# A nanobody against a Geobacteraceae DUF3658 protein

A phenylalanine on a strand marked this site on a DUF3658 domain-containing protein from Geobacteraceae, with a helix and short loops nearby. All structures and outcomes here were computed, with each sequence change judged from a predicted interface and nothing measured.

Target, possibly one domain of the protein: MTKKEEFQSDQPMTPEQRRMVDQLSERDIKEMDQALLSNASSEWCQVARIVTTTMIELDNGRGLPNVYFAERIEHLVREGVLESKEDLTRTRVSEVRFKTK

Starting nanobody: QVQLVESGGGLVQAGDSLRLSCAASGRTSRNQSDGWFRQALGKEREFVAVINWKGKLIYYTDSVKGRFTISRDNAKNTVYLQMNSLKPEDTAVYYCARSNEIVVPAELKEGEFDYWGQGTQVTVSS

Folding the sequences together gives this model.
Amino acid sequence: MTKKEEFQSDQPMTPEQRRMVDQLSERDIKEMDQALLSNASSEWCQVARIVTTTMIELDNGRGLPNVYFAERIEHLVREGVLESKEDLTRTRVSEVRFKTK
Amino acid sequence: QVQLVESGGGLVQAGDSLRLSCAASGRTSRNQSDGWFRQALGKEREFVAVINWKGKLIYYTDSVKGRFTISRDNAKNTVYLQMNSLKPEDTAVYYCARSNEIVVPAELKEGEFDYWGQGTQVTVSS
Repeated sequence: MTKKEEFQSDQPMTPEQRRMVDQLSERDIKEMDQALLSNASSEWCQVARIVTTTMIELDNGRGLPNVYFAERIEHLVREGVLESKEDLTRTRVSEVRFKTK
Repeated sequence: QVQLVESGGGLVQAGDSLRLSCAASGRTSRNQSDGWFRQALGKEREFVAVINWKGKLIYYTDSVKGRFTISRDNAKNTVYLQMNSLKPEDTAVYYCARSNEIVVPAELKEGEFDYWGQGTQVTVSS
């Protein structure tokens, strides 16, 4: 039976997924953030597209879930690196771009 | 190791165009950012434009927006700055620069770039 996995950034990570994330080094996380940023744009673009492209490029050999990558995007919005069209407190982030001043 | 060499500078009149080239040798990375800075006589080096390897991040300083266009040719490992409608205020030594990382708009400072060319002089007479 083949699992159908569609992008779903608002679902919490499972305990097993959380354990995988807990083993990531700061360098691993920086590398993933850089890869996400390499697929972001000065124009609005869909988070789902950024995450999917990044996971393909990284050859997600660790099996990290797409929800983790979406959480990193939200982190980058909170840090002021990216900006979102949506209010982070009320809905999942669907489109982002590089924040300018 | 990366080496950068600028070319295309010169003396032109106000309203003219110039195209600067930055030929790079050495390693490339999907996360690299390439930019142009300039330094006018008696002033600090200032940011002009940046482009990432994929061409999806492009930013300009306000004074050149609409007149300058940064571009790249990854097959030639070359970055360009097309400068149109030049003004005397654009007179400066122009430097290309490369970072091995994505450089975001809030951090467009010379300290964020790892490699630098020796510069090319652009002089715009009135």

Numbering is sequential along each chain, and all substitutions are in the nanobody. At the start, its L57 (CDR2) and I102, V104 and P105 (CDR3) gathered around that phenylalanine, target F98. Its K56 and I58 made backbone hydrogen bonds with the target's S41–S42 loop, and its K54 paired with target E57.

## 1. N31F, E101R and A106I

This variant ranked higher than the start and became the running best. In CDR1, N31 had touched only target Q34, whereas F31 spread along the helix to A35 and S38. In CDR3, R101 gave up the glutamate's salt bridge to target K30 and only grazed Q34, while I106 reached target V81, where alanine had made no steady contact. The added nonpolar packing plausibly outweighed the lost charge pair, though no substitution was isolated.

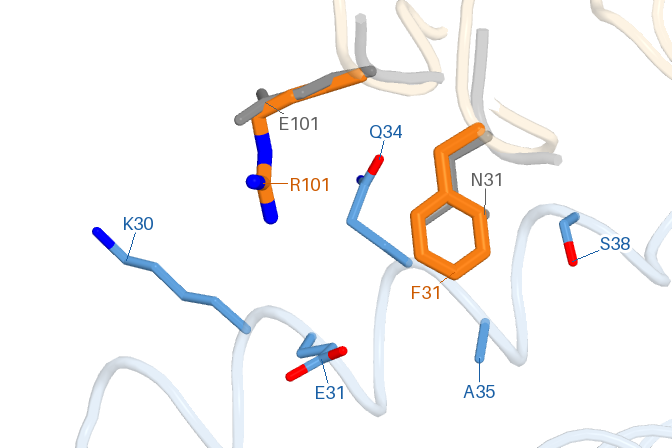
N31F and E101R beside target K30, Q34, A35 and S38, with old side chains gray, new ones orange and target residues blue. Dashes in these pictures mark polar contacts in a single prediction; the discussion ignores those that don't recur across predictions.

## 2. R101L and I106E

Computed binding fell sharply. No reliable pose emerged, so there were no new contacts to read. Arginine had contributed little directly, but I106 had rested on target V81, and a carboxylate is probably a poor partner for that valine.

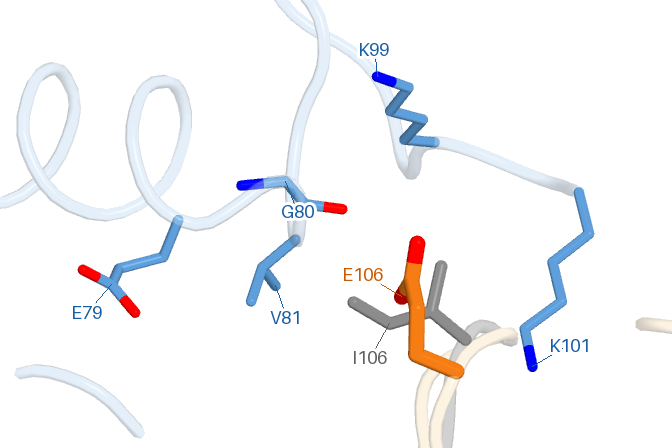
I106E near target E79, V81 and K99, with the variant laid onto the earlier pose.

## 3. L57P and Y59S

The pair ranked lower than the running best. L57 had leaned on target F98 and Y59 on T100, and neither replacement kept a steady contact. The binder's R30 also traded its salt bridge with target E57 for one with E31. Its I58 picked up F98, but apparently could not make up for the two larger side chains.

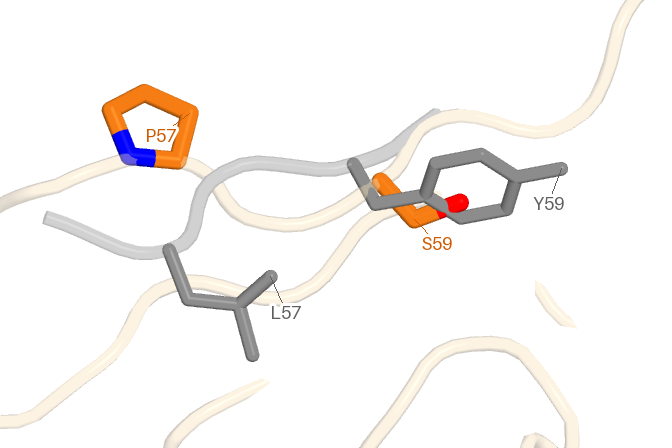
L57P and Y59S, with the old binder laid onto the new pose and no target residue close enough to draw.

## 4. R101K and I102L

Despite their conservative look, these substitutions ranked far lower. K101 brushed target Q34 just as arginine had. L102 kept the backbone hydrogen bond to Q34 and the packing against target L37 and S38, but no longer packed on Q34 or F98, and F31 slipped off S38. Moving the branch one carbon outward may have spoiled a close fit between helix and strand.

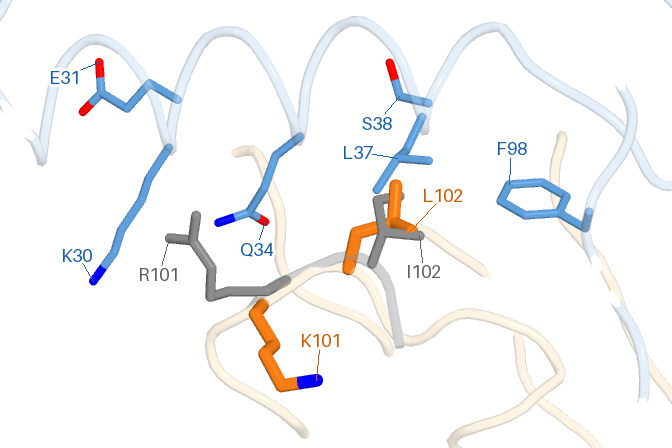
I102L and R101K with target Q34, L37, S38 and F98.

## 5. R101G and I106P

Computed binding went down steeply, and the complex could not be placed with confidence. The substitutions removed a marginal contact with target Q34 and the isoleucine that had covered V81. Glycine loosens a backbone and proline restricts it, so CDR3 may also have changed shape.

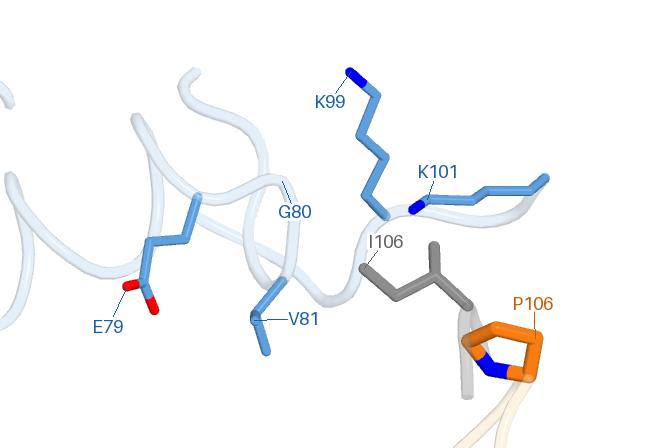
I106P beside target G80, V81 and K99.

## 6. L57I and I102T

The variant ranked well below the running best. I57 still reached target F98 and added S38. T102 held the backbone bond to target Q34, but of isoleucine's four packing partners it kept only L37. Threonine shares isoleucine's branching while being shorter and polar, so thinner packing at 102 was the likelier cause.

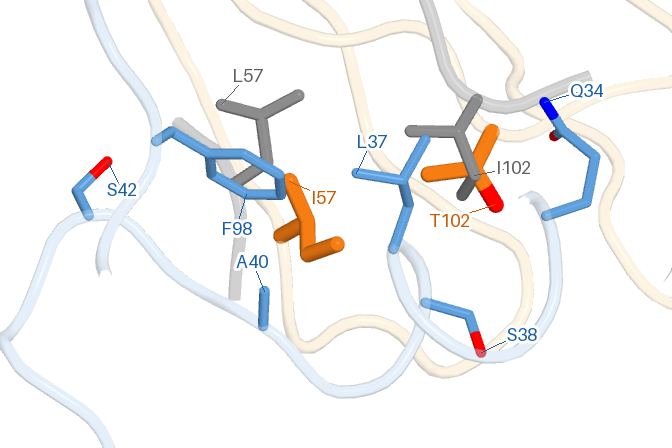
I102T and L57I among target Q34, L37, S38 and F98.

## 7. K56G and L108V

Computed binding went up, and both substitutions were carried into a new running best. K56 had packed against target A40 and S41 and hydrogen-bonded to the backbone of N39. Glycine lost those contacts but kept the main-chain pairing with S42 and made a backbone bond to S41, suggesting that this loop could be held without the lysine. In CDR3, V108 just reached target K101, where leucine had made no lasting contact. Either change could have helped.

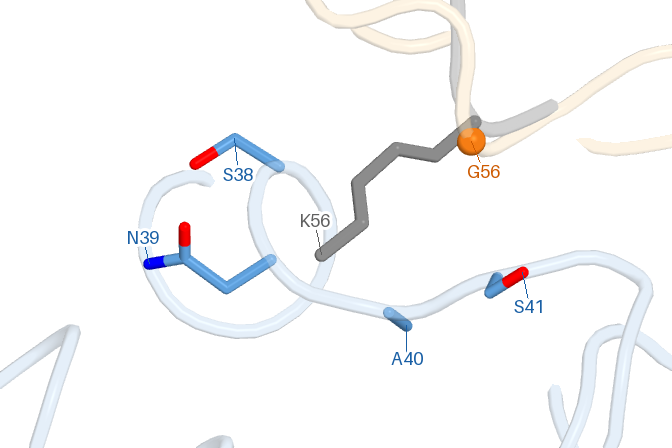
K56G against target N39, A40 and S41.

## 8. F31V and R101N

A large drop in computed binding followed. V31 had no steady hold on the helix where phenylalanine had covered target Q34, A35 and S38, and the binder's R30 lost its salt bridge to target E57. N101 packed on Q34 more than arginine had, so the missing ring seemed the better explanation.

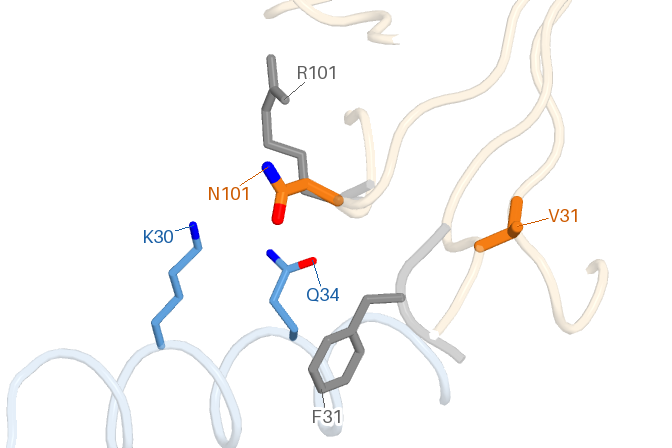
F31V and R101N near target K30 and Q34, with the old binder laid onto the new pose.

## 9. I58Q and R101H

The ranking was essentially unchanged, and the running best stayed. Q58 made the same bond to target S42 as isoleucine, through a backbone that both residues share. H101, like arginine, only skimmed target Q34. Neither side chain appeared to carry much of the interface.

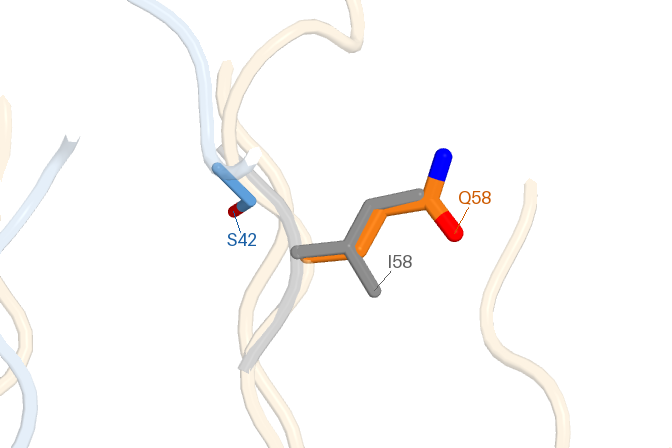
I58Q next to target S42.

## 10. R30I and V104P

Computed binding held about level, so neither substitution was kept. I30 exchanged the salt bridge to target E57 for glancing contacts with S38 and E57, suggesting that the charge pair was dispensable. P104, compact and nonpolar like valine, sat against the same target residues, V81 and F98.

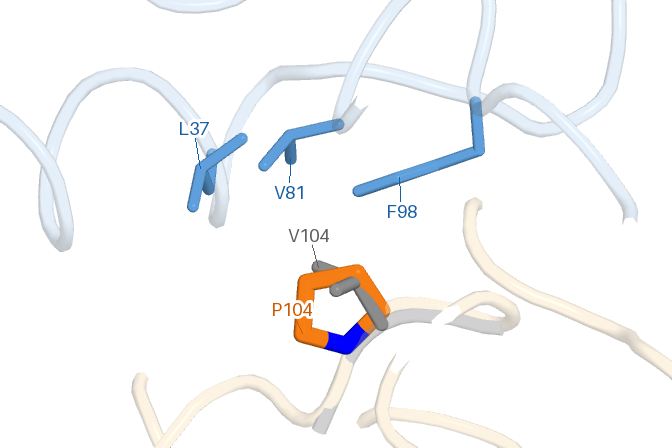
V104P with target L37, V81 and F98.

## 11. Y59Q and I102H

This combination ranked far lower and gave no trustworthy pose. Y59 had covered target T100, while I102 had bridged the helix and F98. A flat, polar imidazole probably suited that nonpolar patch badly, although losing the tyrosine could also have mattered.

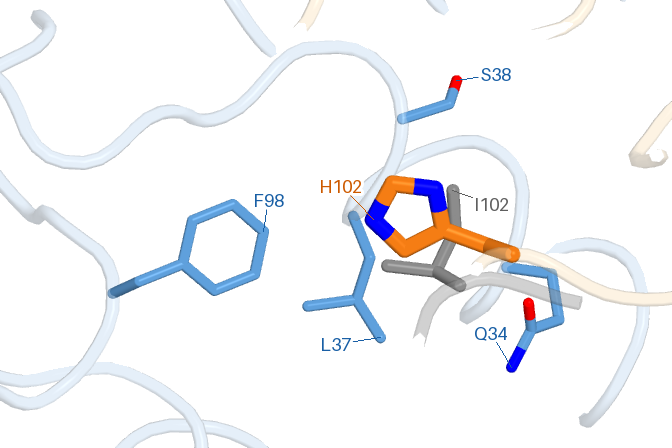
I102H amid target Q34, L37, S38 and F98.

## 12. G56A and I58D

Computed binding went down. A56 packed on target S41 but lost glycine's backbone bonds to S41 and S42, and D58 was left barely in touch with S42. The pairing between CDR2 and the target loop had loosened. Since lysine at 56 and glutamine at 58 had each preserved bonding to S42, the aspartate, which favors extended backbones poorly, was a reasonable suspect.

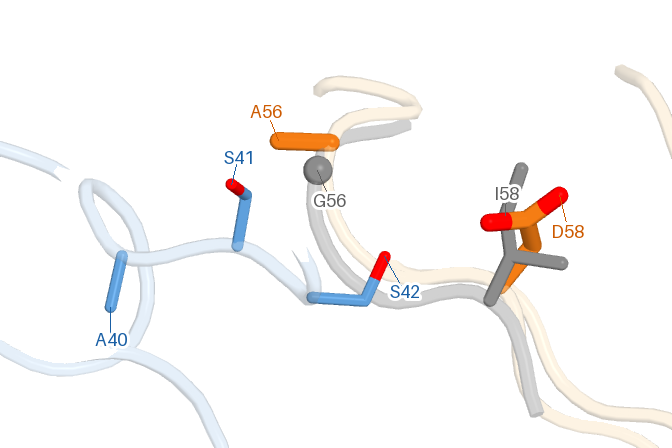
G56A and I58D along target A40, S41 and S42.

## 13. F31H, L57V and R101H

Together these ranked lower. H31 kept target Q34 and A35 but not S38, and H101 still only grazed Q34. V57 left target F98 and formed a main-chain bond to S42, while G56 lost its bonds to S41 and S42. The binder's N52, W53 and K54 gained contacts with target S38. CDR2 seemed to have shifted, and its new contacts apparently did not repay the losses.

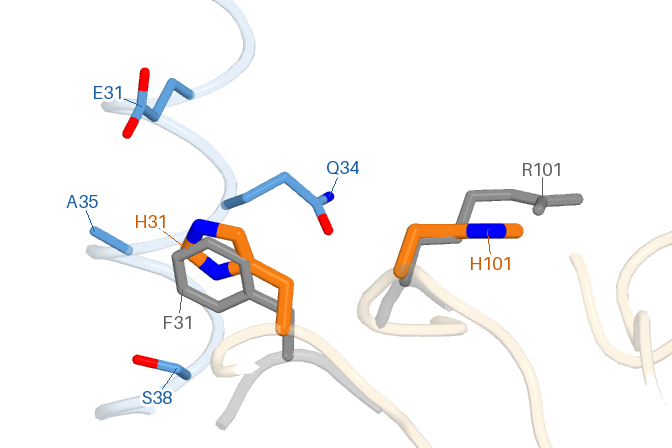
F31H and R101H beside target Q34, A35 and S38.

## 14. V104W and I106G

The variant fell far down the ranking, with no dependable pose. V104 had packed on target V81 and F98, and I106 on V81. Tryptophan may have crowded that patch just as glycine stripped away a neighboring contact.

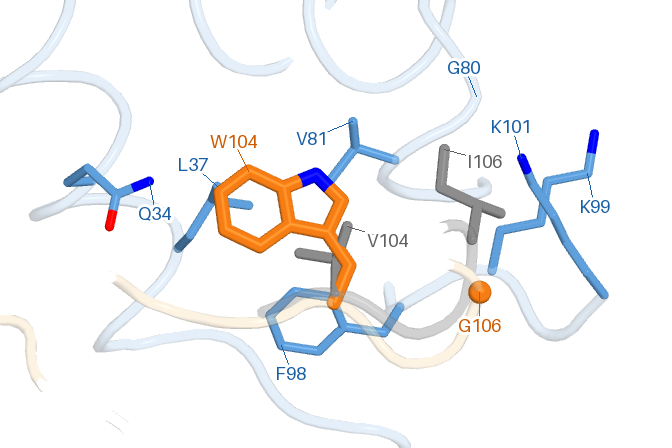
V104W and I106G around target V81, F98 and K99.

## 15. G56Y and V104I

Computed binding dropped heavily, and again no pose was convincing. A rigid ring might have disturbed the backbone bonds from 56 to target S41 and S42, or the extra carbon at 104 might have been too much against V81 and F98. The earlier contacts could not settle which.

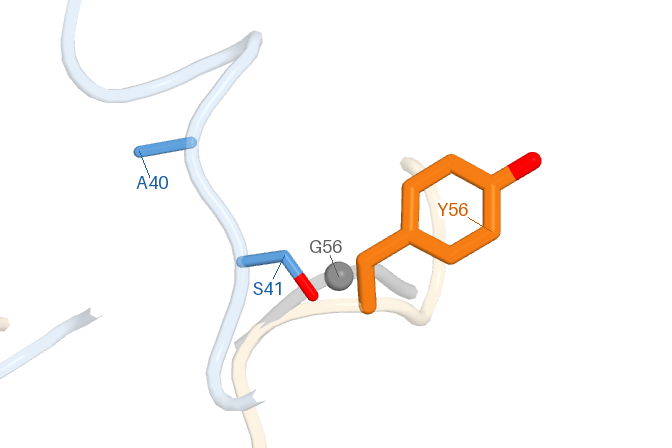
G56Y by target A40 and S41, with the variant laid onto the earlier pose.

## 16. G56L and V104P

This variant ranked higher and became the running best. L56 kept a backbone bond to target S41 and the main-chain pairing with S42, and added packing on N39 and S41. P104 retained valine's contacts with target V81 and F98. Because V104P had been neutral alongside R30I, the leucine probably supplied the gain, though it was never tried alone.

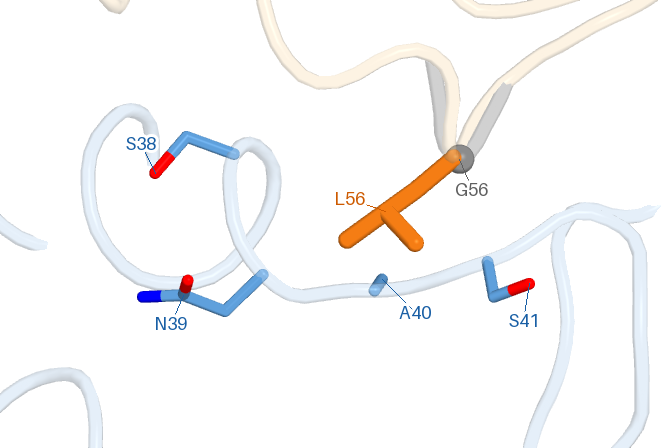
G56L against target N39, A40 and S41.

## What the target wants from a binder

The best design overall was variant 16, which carried N31F, K56L, E101R, V104P, A106I and L108V. It ranked far above the start and had a confident predicted interface.

Final nanobody: QVQLVESGGGLVQAGDSLRLSCAASGRTSRFQSDGWFRQALGKEREFVAVINWKGLLIYYTDSVKGRFTISRDNAKNTVYLQMNSLKPEDTAVYYCARSNRIVPPIEVKEGEFDYWGQGTQVTVSS

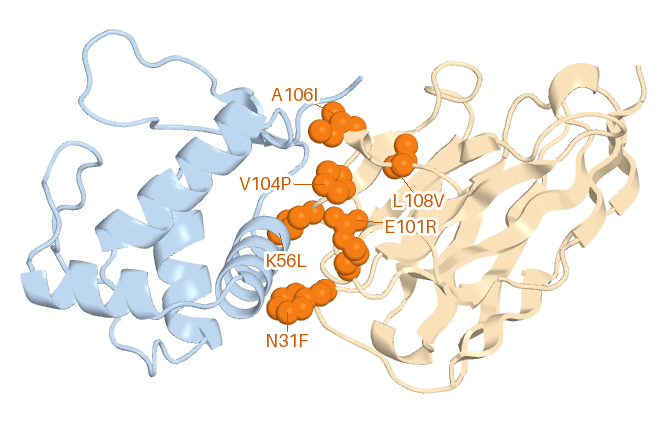
The final complex, with the target pale blue, the binder pale orange and side chains that differ from the start as orange spheres.

The predictions favored nonpolar cover around target F98 and V81: isoleucine at binder 102 to bridge the helix and F98, compact proline or valine at 104, and isoleucine at 106. Leucine at 57, proline at 105 and tyrosine at 59 completed the cover over target F98 and T100, while phenylalanine at 31 lay along the helix.

At the target's S41–S42 loop, they favored intact backbone bonds from binder 56 and 58, with leucine at 56 adding packing. The binder's K54 retained its contacts with target N39 and E57, but was never varied. Positions 30, 58 and 101 tolerated some change.

The predictions argued against replacing I102, enlarging 104, putting glutamate, proline or glycine at 106, shrinking 31 or 57, and loosening the CDR2 backbone pairing. Each of those warnings rests on variants with more than one substitution.